The starting design is a 64-residue minibinder that sits against a DUF3253 domain-containing protein from Alphaproteobacteria, meeting it mainly through the binder's second and third helices.

Target sequence: MSDEKKKTDDPIAIFILGELYGAENAVSPDALARAYYKPRAKKEDRPDAWRKYLPAVRQQALHLARTGRINIIRKGEVADPNAPIKGLFKLVIA

Starting binder: SEEEALRAFARALGRALFEAGLRYYVFPLYDALREAGFSDATIKRILIIAYREMKRLEREEEAQ

Here is the predicted structure of the unmutated complex.
Amino acid sequence: MSDEKKKTDDPIAIFILGELYGAENAVSPDALARAYYKPRAKKEDRPDAWRKYLPAVRQQALHLARTGRINIIRKGEVADPNAPIKGLFKLVIA
Amino acid sequence: SEEEALRAFARALGRALFEAGLRYYVFPLYDALREAGFSDATIKRILIIAYREMKRLEREEEAQ
């Protein structure tokens, strides 16, 4: 079921995977949203404009974790991606 | 050694992807490596090395 939907994955999901493959340490959703935003930034943007990508980054991270592509790390441990995840967390390649 | 050859290949792949502008090409690349006969574990190693090389090249480009 979920495997069939990956053939046309969301651009942000693809971005997350590329960033995590290139990272030496676990990466926060904030860092990913900022990195996704950077080439799309405009001079007139407010300092917090990068936050508009945060909901999508979190949504795609949950999708990737539920399909086994990444792990969500909370307090140094792998979190269950099917449980409610609140608070701070980081991401690594599975 | 085979390990050295694999690392050299992965770095060359990362550089080629960077120069071609194909930085976020993970799914077709993964599929191609599977078709070529690499195991999932080996593909992971290749992609880690390649994407770290691409990240290094990005940093060099930004510094110019």

From helix 2, the binder's V26 and F27 lie against a surface formed by the target's I14, L17, Y21 and R69. From helix 3, the binder's L47, I48 and Y51 gather around the target's Y21, while its K44, R52 and K55 make polar contacts nearby. Every structure and binding outcome described here comes from computational prediction rather than measurement. Each variant is compared with the parent sequence, meaning the best design up to that point.

## K55E

On helix 3, the binder's K55 forms a salt bridge with the target's E19. How would you sum up the effect of K55E on binding?

Predicted binding is greatly reduced, and the edit is dropped. The variant cannot be placed on the target with any confidence, so its contacts are unknown. The likely cause is that an attraction to E19 becomes a repulsion between two carboxylates.

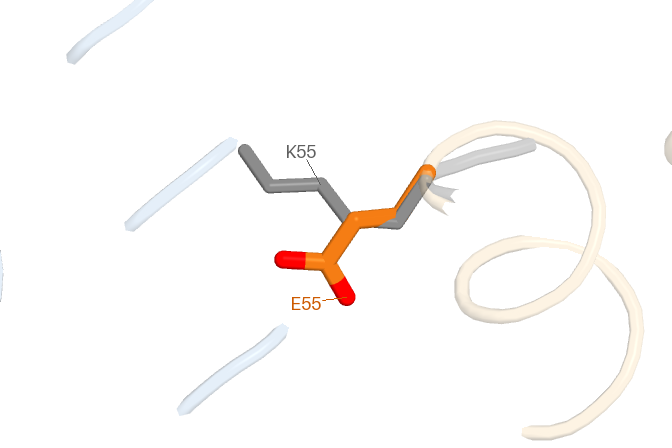
K55E, with the old binder laid onto the new pose, the old side chain gray and the new one orange; target residues are blue in close-ups, but none is near enough to draw here. Throughout, dashed lines are the polar contacts of just the one model drawn; the description keeps to bonds found in a majority of the models.

## Y30E

The binder's Y30, on helix 2, only grazes the target's Y21. Is Y30E worth synthesizing if you want tighter binding?

Very likely: predicted binding improves greatly, and this variant becomes the parent sequence. E30 hydrogen-bonds to the target's Y21 and forms a salt bridge with its R69. Elsewhere on the binder, V26 gains contact with the target's L17, and F27 loses R69. The gain probably comes from exchanging an underused ring for a carboxylate that suits both a hydrogen-bond donor and a positive charge.

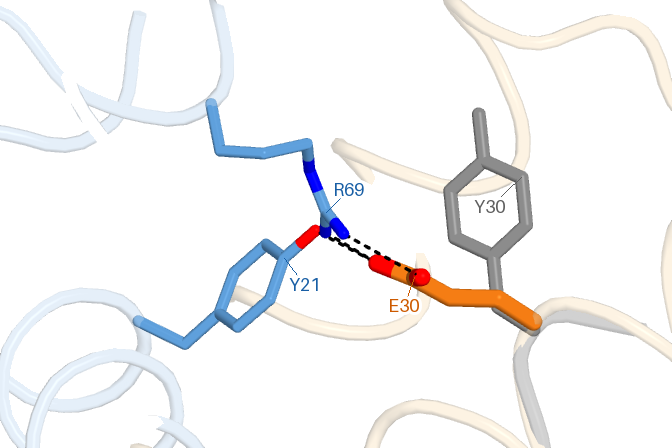
Y30E, with the target's Y21 and R69.

## I48R

The binder's I48, on helix 3, rests against the target's Y21. Does I48R bind more tightly than the parent sequence?

No, binding is predicted to be weaker, so I48 stays. The arginine still meets Y21 and also reaches the target's I93, hydrogen-bonding to its backbone. However, the binder's Y24, K44 and R52 lose their packing against the target's G18, I93 and E24, respectively. The new contacts seem not to repay the disturbance around them.

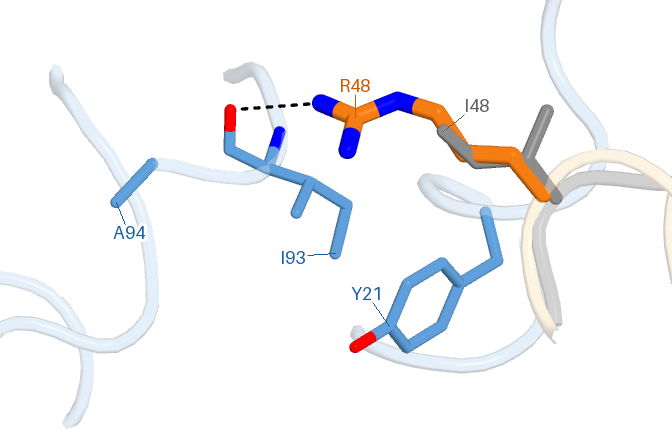
I48R, with the target's Y21, I93 and A94.

## F27L

In the parent sequence, F27 on helix 2 lies against the target's T8, I14 and L17. What verdict would you give F27L?

A favourable one: computed binding goes up, and the edit is carried forward. Leucine keeps the target's T8 and I14, gives up L17 and picks up D9. A smaller, more flexible hydrophobic side chain may settle more easily here, although the contacts alone do not show why this exchange helps.

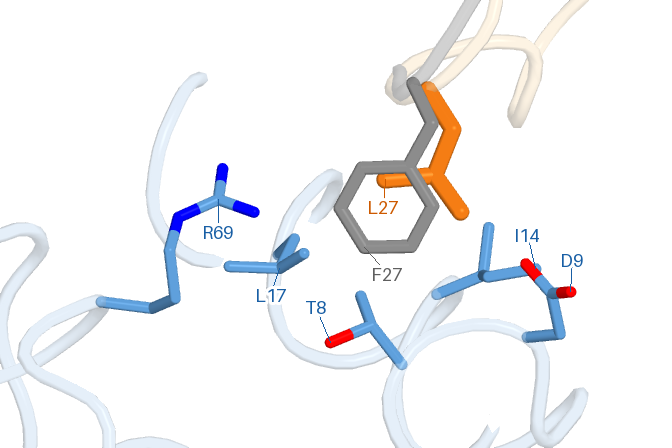
F27L, with the target's T8, D9, I14, L17 and R69.

## L47F

The binder's L47, on helix 3, is among the residues nestled around the target's Y21. True or false: would L47F outperform the parent sequence?

False. It is predicted to do far worse and is set aside. Phenylalanine still touches Y21, but the binder's neighbouring I48 no longer does. Pairing aromatic rings can be favourable, yet this rigid, bulky ring probably crowds a cluster that already fits closely.

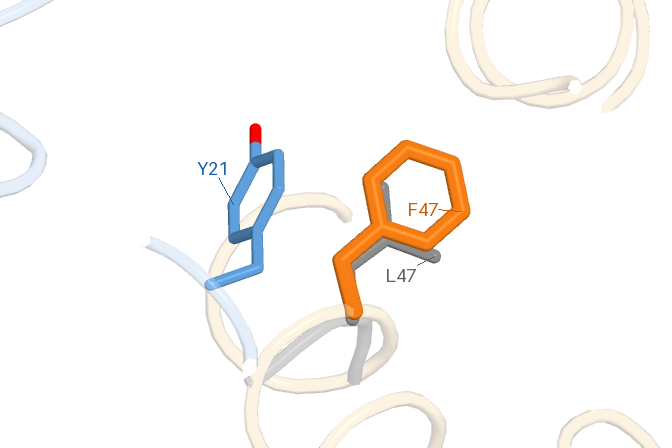
L47F, with the target's Y21.

## R52N

From helix 3, the binder's R52 lies along the target's G22 and E24 and hydrogen-bonds to the backbone of A23 between them. What does R52N do to binding?

It sharply reduces predicted binding, and R52 is retained. Asparagine makes only glancing contact with G22. Although it can donate hydrogen bonds, it appears too short to follow the target's chain from the end of the helix into the loop as arginine does.

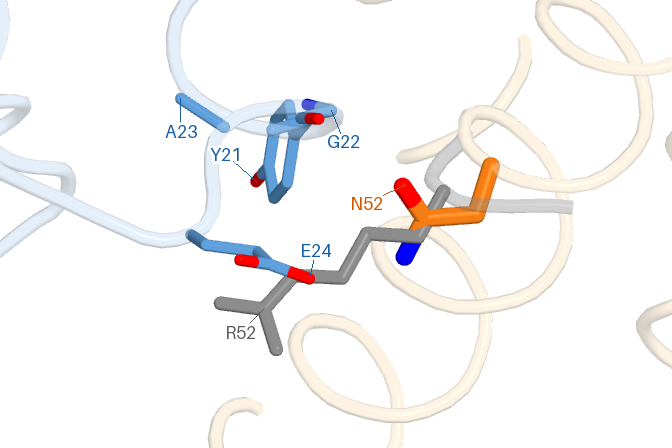
R52N, with the target's Y21, G22, A23 and E24.

## L47M

Return to the binder's L47 and its contact with the target's Y21. Would L47M be worth making for tighter binding?

Probably so: modelled binding improves, and the edit joins Y30E and F27L in the parent sequence. Methionine stays against Y21, and the binder's V26 gains contact with the target's I14. Leucine, phenylalanine and methionine are all hydrophobic and all reach Y21, so shape is the likelier distinction. An unbranched, flexible chain may fit around the ring without displacing its neighbours.

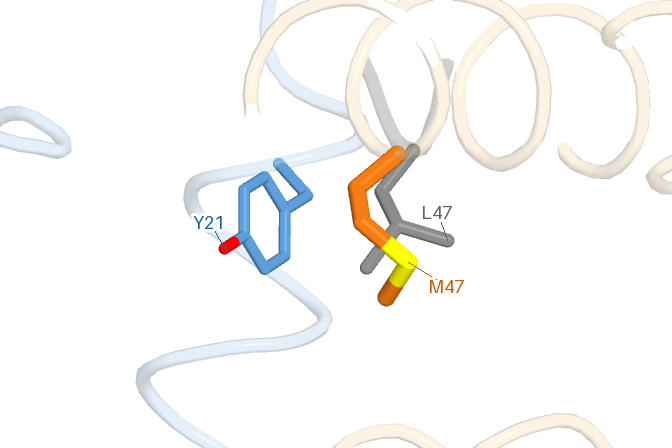
L47M, with the target's Y21.

## K44G

The binder's K44, on helix 3, leans on the target's I93 and hydrogen-bonds to the backbone of its A94. Does K44G hold the target more tightly than the parent sequence does?

No, predicted binding is essentially unchanged, and the parent sequence stands. Glycine loses those contacts and merely brushes the target's Y21. Meanwhile, the binder's Y24 and K55 gain contact with the target's G18 and G22, respectively. Either these gains compensate, or the lysine's contacts contribute little in the first place.

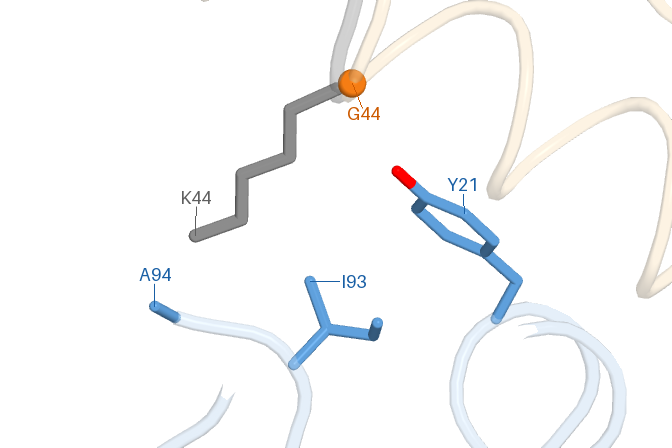
K44G, with the target's Y21, I93 and A94.

## R23A

R23, in the binder's loop before helix 2, makes a salt bridge with the target's E19. How would you judge R23A?

As neutral: computed binding is flat, and the edit is not kept. Alanine has no lasting contact with the target, while the binder's L27 picks up the target's T8, a contact that comes and goes between models. The salt bridge may be dispensable because the binder's K55 also pairs with E19.

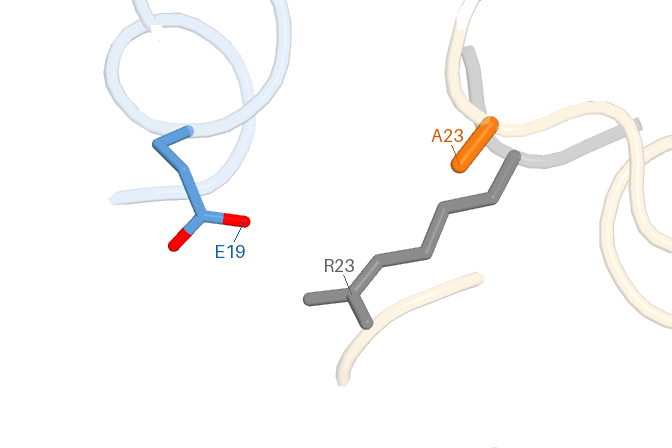
R23A, with the target's E19.

## D31E

The binder's D31 sits on helix 2 and makes no consistent contact with the target. Is it true that D31E would beat the parent sequence?

No, the two are predicted to tie, so D31 remains. Glutamate keeps the charge and adds a methylene group, but it finds no stable partner either. The extra reach apparently brings nothing useful within range.

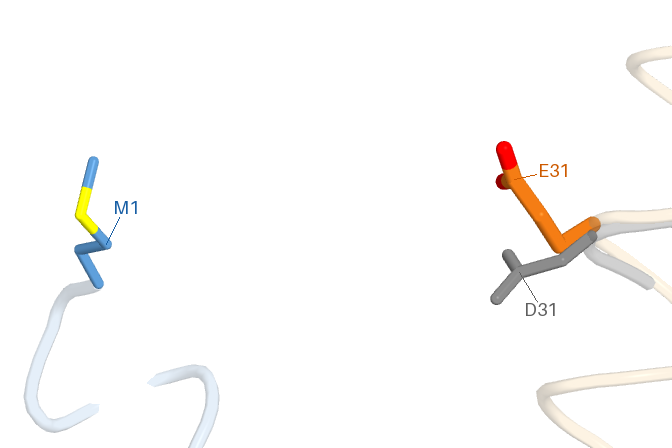
D31E, with the target's M1.

## R52N alongside M47

The parent sequence now carries M47, and its R52 still touches the target's G22 and E24 and bonds to the A23 backbone. What is the consequence of R52N in this setting?

Predicted binding is reduced again, plainly though less severely, and arginine stays. This time asparagine contacts the target's G22 and hydrogen-bonds to the backbone of its Y21. That may soften the loss, but the shorter side chain still misses the target's A23 and E24.

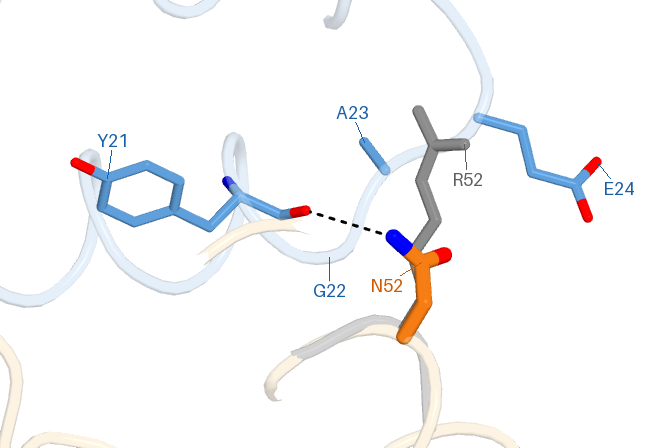
R52N in the binder carrying M47, with the target's Y21, G22, A23 and E24.

## K44R

The binder's K44 still meets the target's I93 and the backbone of its A94. If tighter binding is the goal, does K44R deserve synthesis?

Probably not, since modelled binding looks unchanged, and lysine is kept. Arginine holds on to I93 but loses the hydrogen bond to A94. Taken with the glycine variant, this suggests that the bond adds little, perhaps because it involves the very end of the target chain.

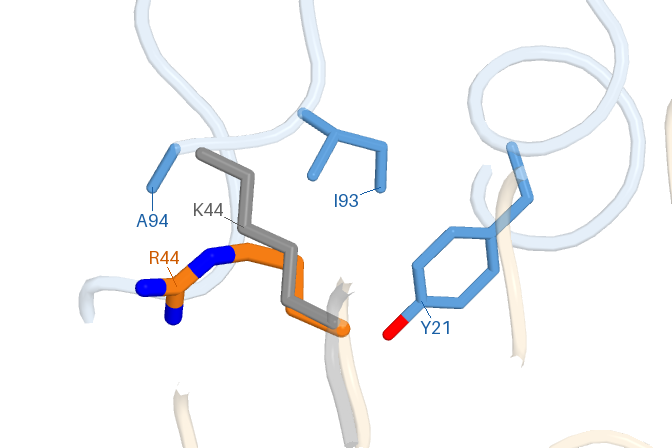
K44R, with the target's Y21, I93 and A94.

## L27I

In the current parent sequence, the steady contact of L27 on helix 2 is with the target's D9. Does L27I tighten binding?

No, predicted binding is about the same, and leucine stays. Isoleucine lightly brushes the target's T8, I14, L17 and R69. The two side chains match in size and differ in branching, so moderate hydrophobic bulk may matter more here than any particular contact.

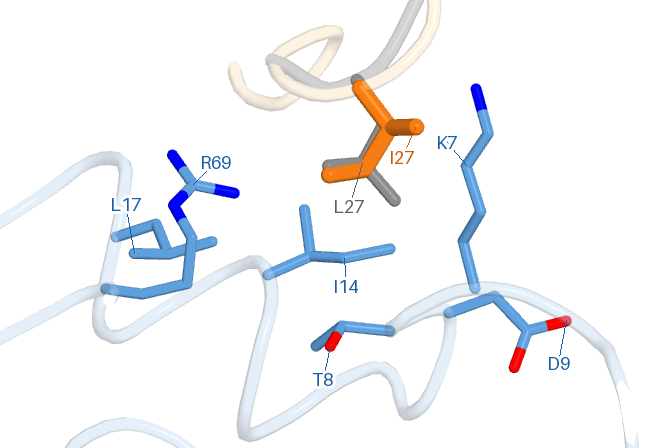
L27I, with the target's K7, T8, D9, I14, L17 and R69.

## E30R

The binder's E30 lies against the target's Y21, hydrogen-bonds to it and forms a salt bridge with the target's R69. What is your verdict on E30R?

Strongly unfavourable: computed binding falls a long way, and E30 is retained. Those interactions disappear, and arginine places a positive charge close to R69. The binder's Y24 gains contact with the target's G18, evidently too little to compensate. With glutamate ranking far above both tyrosine and arginine, charge complementarity is the likely explanation.

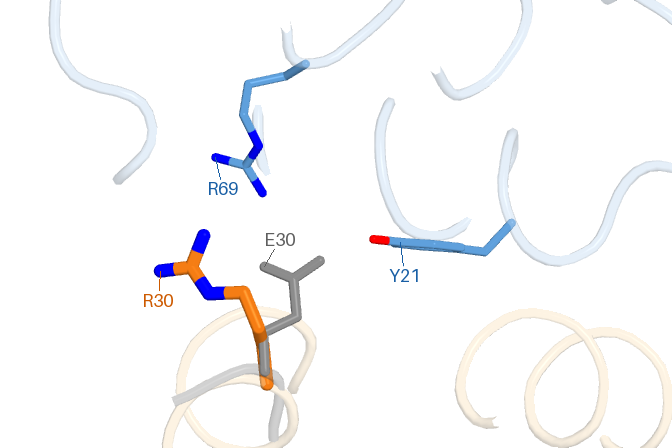
E30R, with the target's Y21 and R69.

## V26Y

On helix 2, the binder's V26 is tucked against the target's I14, L17 and Y21. True or false: would V26Y do better than the parent sequence?

False, as it is expected to bind far less well, and valine stays. Tyrosine keeps all those partners, adds the target's G18 and hydrogen-bonds to the I14 backbone. The binder's Y24 also gains G18. These contacts do not explain the loss, though so large a ring may strain the fit between the helices.

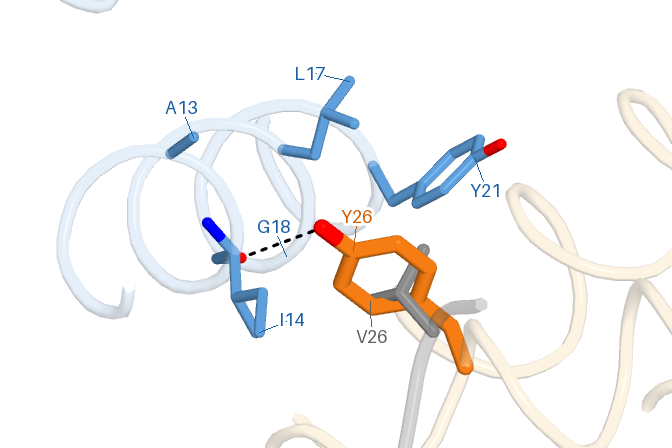
V26Y, with the target's A13, I14, L17, G18 and Y21.

## D31I

The binder's D31 still has no regular partner on the target. What happens to binding when D31I replaces its charge with a hydrophobic side chain?

Predicted binding is unaltered, and the edit is left behind. Isoleucine likewise forms no persistent contact, although the binder's L27 picks up the target's T8. Aspartate, glutamate and isoleucine all perform alike, as one would expect of a position outside the working interface.

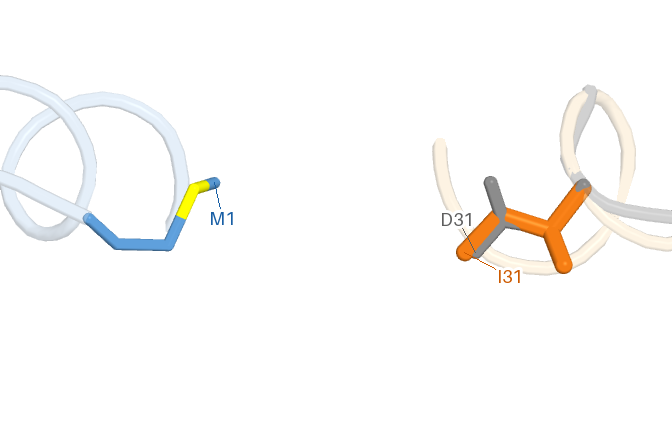
D31I, with the target's M1.

## What this target wants

The best design of the series carries Y30E, F27L and L47M. It is predicted to bind far better than the starting design, and its interface is modelled with confidence.

Final binder: SEEEALRAFARALGRALFEAGLRYYVLPLEDALREAGFSDATIKRIMIIAYREMKRLEREEEAQ

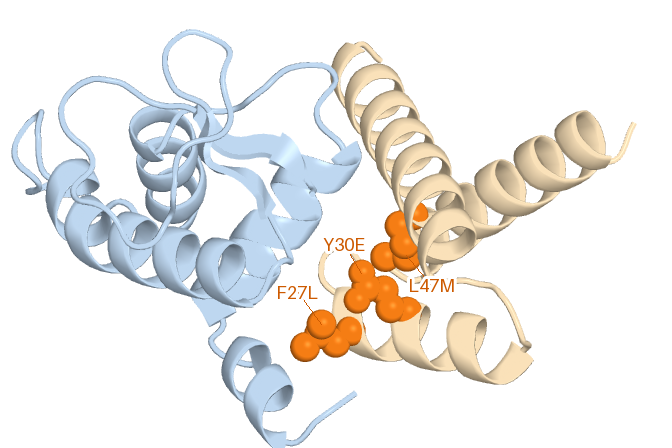
The whole final complex, with the target pale blue, the binder pale orange and the changed side chains E30, L27 and M47 as orange spheres.

The predictions favor a close hydrophobic fit around the target's Y21 and along its helix, supplied by the binder's V26, M47, I48 and Y51, though Y51 is untested by any edit. Among the side chains compared, they prefer compact valine at binder position 26, flexible methionine at 47 and isoleucine at 48. Beside this cluster, position 27 does best with a medium aliphatic residue, leucine or isoleucine.

Around that core, they favor glutamate at binder position 30 to engage the target's Y21 and R69, a long arginine at 52 to follow the target from G22 to E24, and lysine at 55 opposite the target's E19. Binder positions 23, 31 and 44 tolerate the edits tried, even where a salt bridge or hydrogen bond is lost.

The things to avoid, by these predictions, are like charges facing the target's E19 or R69, aromatic bulk at binder positions 26 and 47, arginine at 48 and a short side chain at 52. At 26 and 48, they favor the smaller hydrophobic residue even though the larger replacement touches more of the target.